Researcher: How can a nanobody cover a site where oily side chains lie among arginines and lysines, yet leave those charges satisfied? The target is holo-[acyl-carrier-protein] synthase from unclassified Candidatus Bipolaricaulota.

Target: MGHYKGGKAADCPLSRIGVDLVEVKRIHELLERYGDRFLQRFFSPAEVSYALAVPSPLREERLAARFAAKEAFIKALGKTVPLREVQVLKGERGAPSLEFRGKRYPVSLSHTRDLAVAVVLIPPGRSA

Starting nanobody: EVQLQASGGGLVQAGGSLRLSCAASGSISNFFSLAWYRQSPGKERELVAKSELGIPSYADSVKGRFTISNDAAKNTVDLQMNSLKPEDTAVYYCNANNDIYGDSSGDDYDVWGQGTQVTVSS

Backbone model:
Amino acid sequence: MGHYKGGKAADCPLSRIGVDLVEVKRIHELLERYGDRFLQRFFSPAEVSYALAVPSPLREERLAARFAAKEAFIKALGKTVPLREVQVLKGERGAPSLEFRGKRYPVSLSHTRDLAVAVVLIPPGRSA
Amino acid sequence: EVQLQASGGGLVQAGGSLRLSCAASGSISNFFSLAWYRQSPGKERELVAKSELGIPSYADSVKGRFTISNDAAKNTVDLQMNSLKPEDTAVYYCNANNDIYGDSSGDDYDVWGQGTQVTVSS
Repeated sequence: MGHYKGGKAADCPLSRIGVDLVEVKRIHELLERYGDRFLQRFFSPAEVSYALAVPSPLREERLAARFAAKEAFIKALGKTVPLREVQVLKGERGAPSLEFRGKRYPVSLSHTRDLAVAVVLIPPGRSA
Repeated sequence: EVQLQASGGGLVQAGGSLRLSCAASGSISNFFSLAWYRQSPGKERELVAKSELGIPSYADSVKGRFTISNDAAKNTVDLQMNSLKPEDTAVYYCNANNDIYGDSSGDDYDVWGQGTQVTVSS
């Protein structure tokens, strides 16, 4: 039985989807413990500037949402890439967009004081 | 896909030293956590040493004797083991991951190397 006679990812008619949840408290703990090491490992300079423009706890909420988006992206992608290269941008009318190596991908973000959630789509025929 | 290869195991007398090395096929600087685990026969695998963003931590049983370090030039994570005891006898495994904690989805970010046997004779 076991033979996969399927198409490549480029032949798949469905979008790939990733979702991730991040605890805001965990981001706070990482900032307290690791500071710039954490920021530089996982966020672009633009994302760091955006987060640091506000005080805690809003700072951690911004970081948590972006981290969730990066994780959701690699789940949708199906492979690990450097997360600081997965950048969440402000798009038209302030809606977020996710950029990786010159390509943009749909993303949706939501959060409470405690949790951030992100959903990312990779449209059919895309490989990052 | 990153692959890990552990090496450096062997037979050593109590009080001796060994240096384990874990080579990666991709950059180790892309990982949040790099770690060494060990497993003795009939026991569960246990964490020995961890480097989170370059900050080491150690199991109580090895503190002061073992040192975890990253070598960016060789793209390895190493475990220097000094003052070895017979109870350190185990298969040692290296691990790398980007999971800052367990999230709501099990994910495939963990990478494990093949084990290397360390045997400490009295």

Modeller: All structures and binding effects here are computed, not measured. Swaps are always in the binder, whose numbering is sequential.

Researcher: Take L53S/S104G. In CDR2, L53 nestles against target Y34, R37, F38 and R41, while S104 has no steady partner.

Modeller: The modelled interface deteriorates sharply, with no reliable pose. Serine may be too small and polar to replace leucine, though the glycine could contribute.

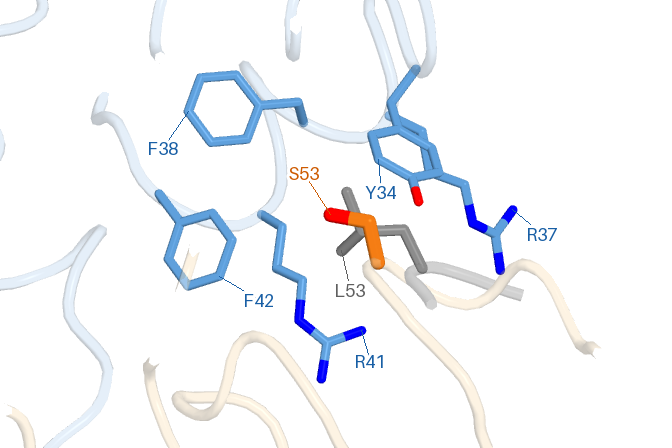
L53S beside target Y34, R37, F38 and R41, with the old side chain gray, the new orange and target residues blue. In every panel, a dashed line is a polar contact in that particular model; only those that persist from model to model count as bonds in the text.

Researcher: And F32Y/S105M? F32, in CDR1, rests on target L30, Y34 and F42; S105 grazes target K75.

Modeller: It is a poorer predicted binder, without a dependable pose. A hydroxyl may suit that oily patch badly, but methionine's effect is inseparable.

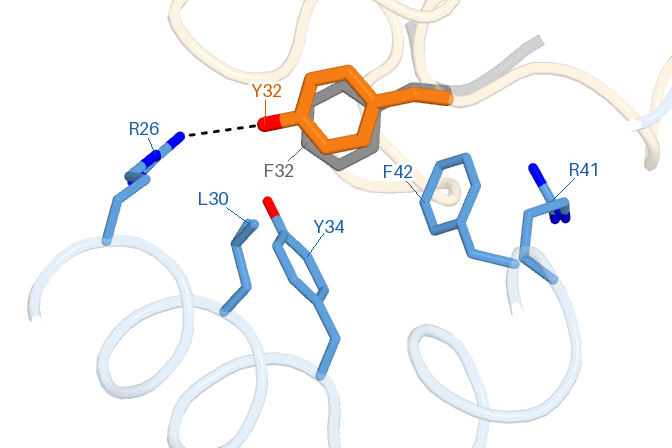
F32Y near target L30, Y34 and F42.

Researcher: What about Y101W/Y109L, in CDR3? Y101 hydrogen-bonds to the target's E23 backbone and lies against R26; Y109 meets target I74.

Modeller: The modelled interface deteriorates. The pose shifts, W101 meets target V22, R26 and F67 without that hydrogen bond, and L109 only brushes T80. Either lost contact could matter.

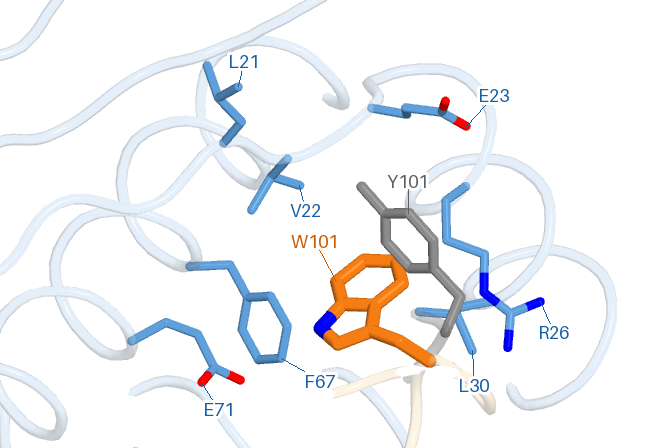
Y101W near target V22, E23, R26 and F67.

Researcher: E52F/D107Q? E52, in CDR2, hydrogen-bonds to target Y34; D107 has no steady contact.

Modeller: This is a poorer predicted binder with no trustworthy pose, possibly because phenylalanine's side chain cannot make that bond.

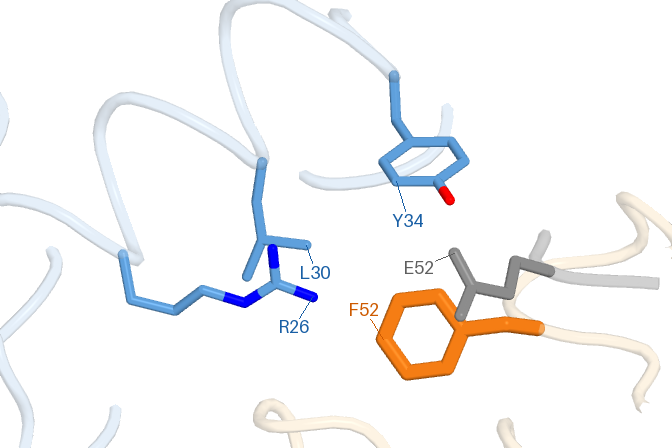
E52F near target R26, L30 and Y34.

Researcher: Consider F31W/F32Y. F31 makes a backbone hydrogen bond with target R41, and F32 sits on its oily patch.

Modeller: The modelled interface deteriorates greatly, and no convincing pose emerges. Two enlarged rings may crowd CDR1.

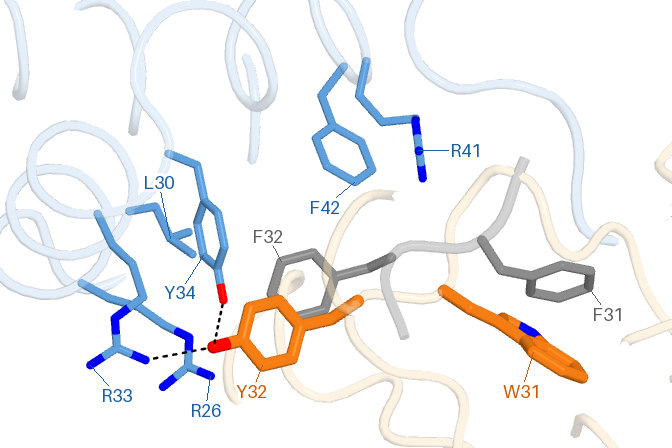
F31W/F32Y near target L30, Y34, R41 and F42.

Researcher: And N98L? This CDR3 asparagine skims target F42, E71 and T80.

Modeller: It gives a poorer predicted binder. With the pose uncertain, contacts offer no explanation.

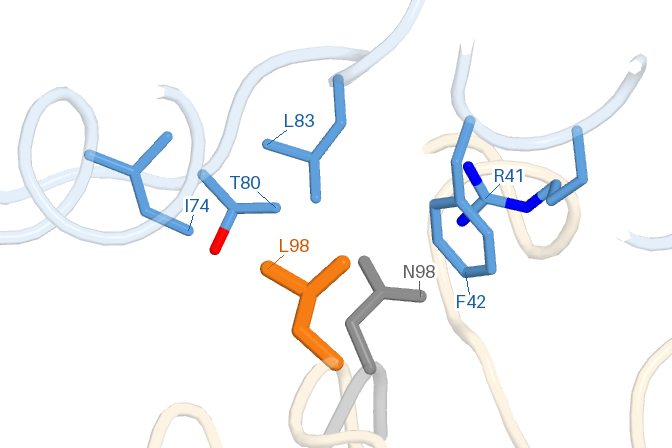
N98L near target F42, I74, T80 and L83.

Researcher: F31Y/F32Y revisits the rings by target R41 and F42. What happens?

Modeller: The result is a far poorer predicted binder, lacking a reliable pose. Every variant with F32Y fares badly, which casts suspicion on its hydroxyl without isolating it.

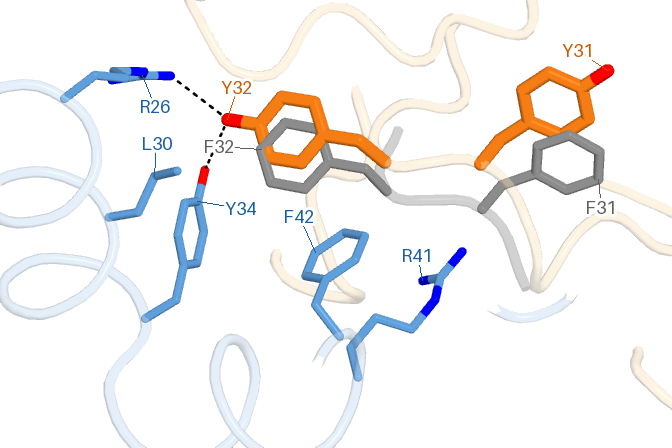
F31Y/F32Y near target L30, Y34, R41 and F42.

Researcher: S29T/S105G? S29, in CDR1, has a backbone hydrogen bond with target R41, and S105 grazes target K75.

Modeller: Predicted binding is essentially unchanged, so the starting design remains the incumbent. T29 keeps the bond, and the glancing contact that G105 loses seems dispensable.

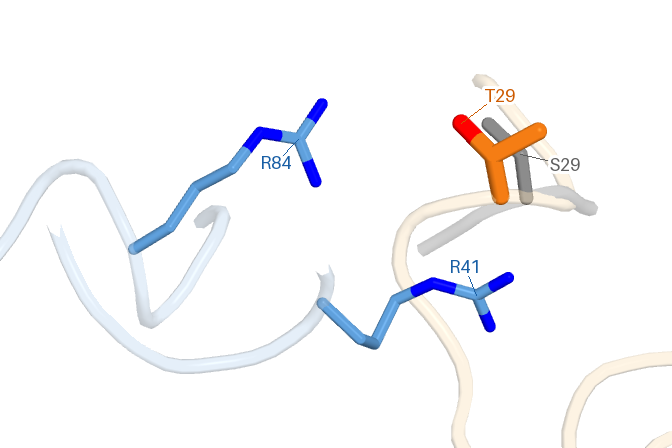
S29T near target R41 and R84.

Researcher: What of I55D? I55, in CDR2, leans on target Y34.

Modeller: The modelled interface improves, making this the incumbent. D55 stays against target Y34, hydrogen-bonds to it and forms a salt bridge with R33. A carboxylate probably suits this basic surface better than a hydrocarbon does.

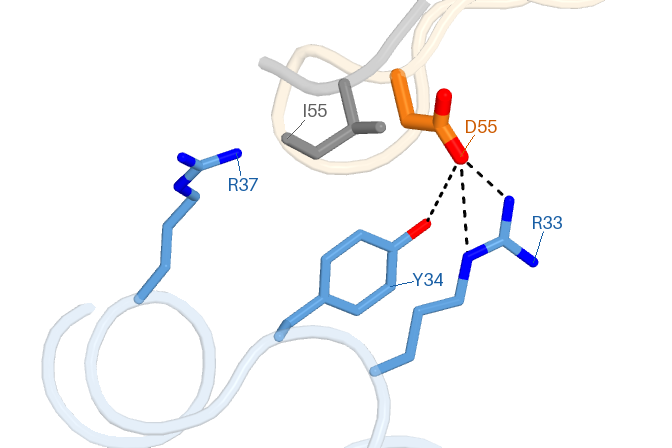
I55D near target R33, Y34 and R37.

Researcher: Then D55G, replacing that partner of target R33 and Y34?

Modeller: That is a much poorer predicted binder, with no settled pose. Glycine offers neither aspartate's charge nor isoleucine's packing, and may loosen the loop.

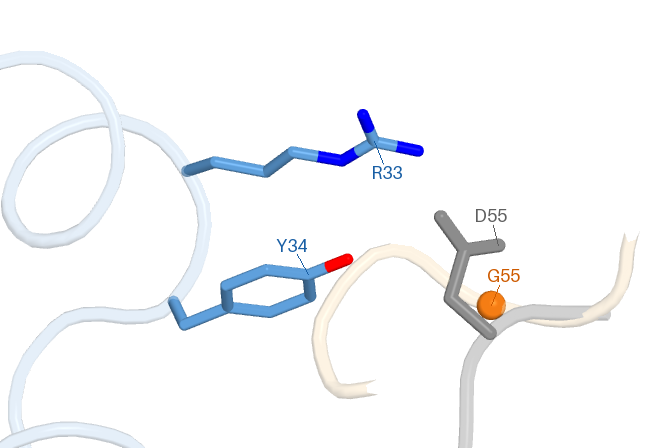
D55G, laid onto the earlier design's pose, near target R33 and Y34.

Researcher: How about N98L/D110G? N98 now rests against target F42 and L83; D110 has no steady partner.

Modeller: It is a better predicted binder, and both swaps carry forward. L98 contacts target I74, T80 and L83, while G110 brushes T80. Leucine plausibly suits this largely nonpolar patch, but it fares poorly alone in the earlier round, so any benefit may depend on binder G110 or D55.

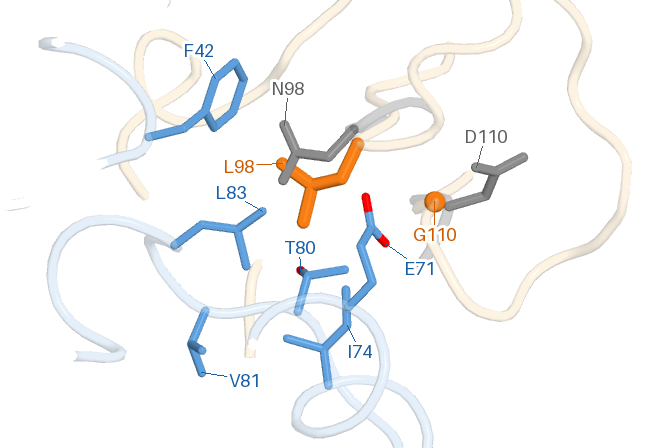
N98L/D110G near target F42, I74, T80 and L83.

Researcher: E52Y/D108G? E52 hydrogen-bonds to target Y34, and D108 lies against target K75.

Modeller: Here the modelled interface deteriorates. Y52 touches target L30 and Y34 but hydrogen-bonds to R26 instead, and G108 only skims I74 and T80. Binder S29 and F31 lose their backbone bonds with target R41, suggesting that the disturbance reaches CDR1.

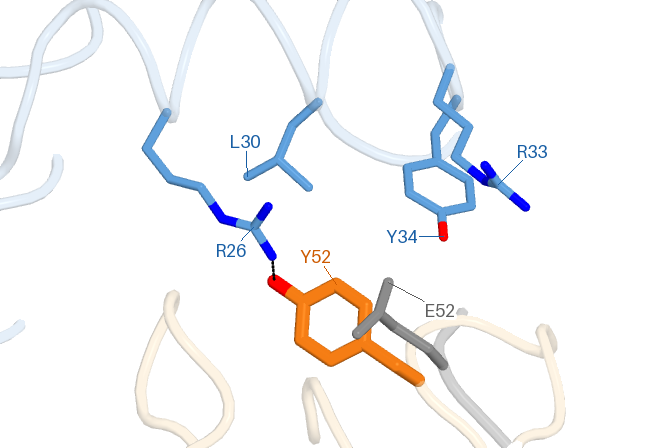
E52Y near target R26, L30 and Y34.

Researcher: And S29D/Y109I? S29 has its backbone bond with target R41. Y109 lies along target E71, I74 and K75, hydrogen-bonding to D20 and K75.

Modeller: The modelled interface improves, and this becomes the incumbent. D29 adds a salt bridge with target R41, while I109 keeps the packing without the hydrogen bonds. The charge pair is a likely contributor, though neither swap is tested alone.

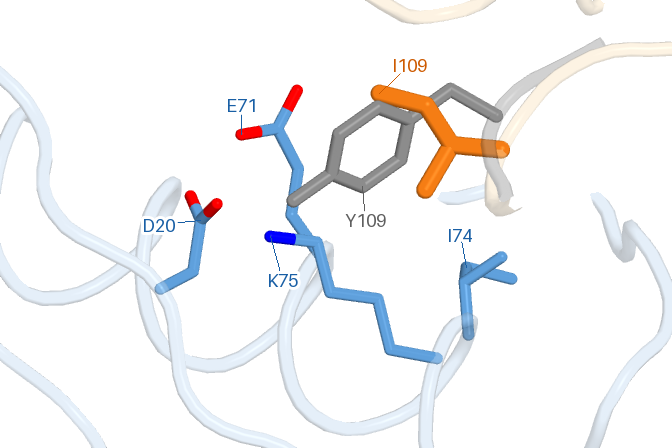
Y109I near target D20, E71, I74 and K75.

Researcher: What about I100A? In CDR3, I100 fits against target R26, L30 and F67, with a backbone hydrogen bond to R26.

Modeller: A far poorer predicted binder results. Alanine keeps the bond but packs only against target F67, and the salt bridges from binder D29 to target R41 and binder E52 to target R26 vanish. Isoleucine's bulk probably helps seat the whole interface.

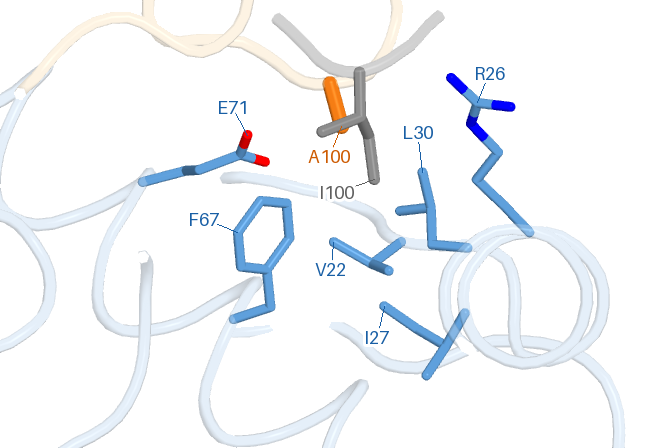
I100A near target R26, L30 and F67.

Researcher: F32V/Y101D? F32 touches target L30 and F42; Y101 lies against target E23 and R26.

Modeller: The modelled interface deteriorates. V32 reaches only target F42, and D101 keeps the bond to the E23 backbone but loses the packing. Both smaller side chains may cover too little surface.

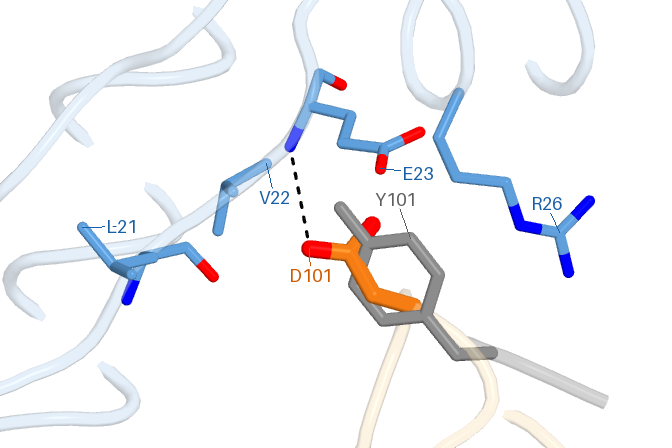
Y101D near target V22, E23 and R26.

Researcher: Consider G54K/L98F. G54, in CDR2, grazes target R37, and L98 meets target I74, T80 and L83.

Modeller: This is a much poorer predicted binder. F98 keeps the same partners, but K54 comes close to target R41, whose salt bridge with binder D29 disappears. Charge repulsion is plausible, although the larger ring may share the blame.

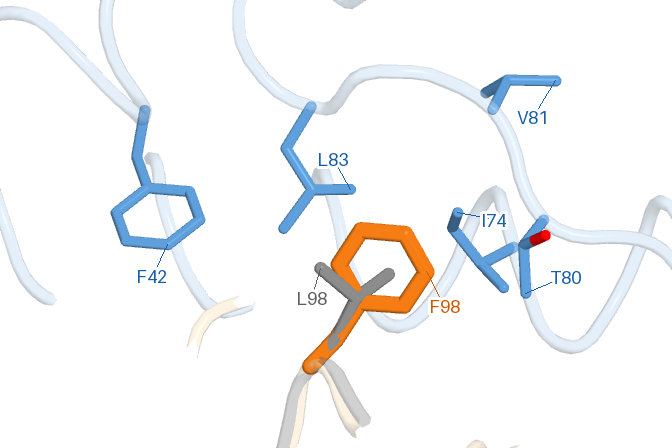
L98F near target I74, T80 and L83.

Researcher: And F31S? Besides its backbone bond with target R41, F31 now rests on target T80.

Modeller: The modelled interface deteriorates severely. S31 keeps the bond but loses the T80 contact, suggesting that the ring matters for packing or for loop shape.

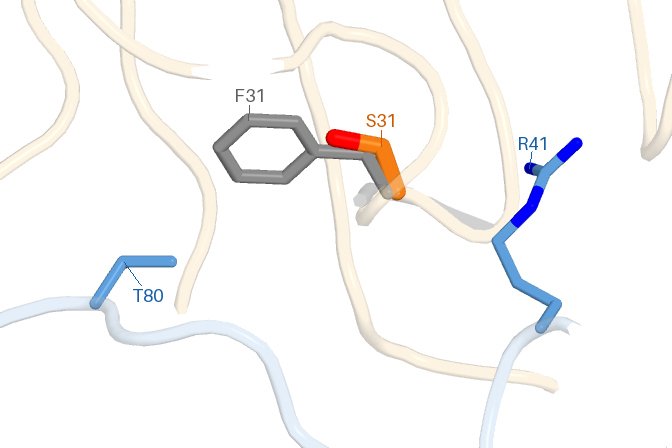
F31S near target R41 and T80.

Researcher: Which design is best overall?

Modeller: The one carrying S29D/I55D/N98L/Y109I/D110G. It is a far better predicted binder than the start, with a confidently modelled interface.

Final nanobody: EVQLQASGGGLVQAGGSLRLSCAASGSIDNFFSLAWYRQSPGKERELVAKSELGDPSYADSVKGRFTISNDAAKNTVDLQMNSLKPEDTAVYYCNANLDIYGDSSGDDIGVWGQGTQVTVSS

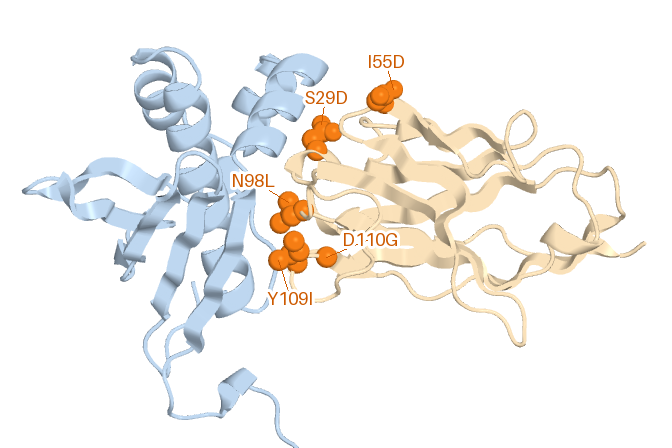
The whole final complex, target pale blue and binder pale orange, with side chains that differ from the start as orange spheres.

Researcher: So what does this target want from a binder?

Modeller: The predictions favor acids facing its arginines: binder D29, E52 and D55 pair with target R41, R26 and R33, respectively. They also favor substantial nonpolar side chains, with binder F31 on target T80, F32 and L53 around target F42, I100 against target L30 and F67, and L98 and I109 by target I74. L98 earns its place only alongside other swaps, and binder Y101 supplies both packing and a hydrogen bond.

The clearest thing to avoid is trimming binder positions 31, 55 or 100 to very small residues. Less certainly, since those swaps come paired, the predictions disfavor tyrosine or valine at 32, aromatics at 52, serine at 53, tryptophan or aspartate at 101, and a positive charge at 54 beside target R41.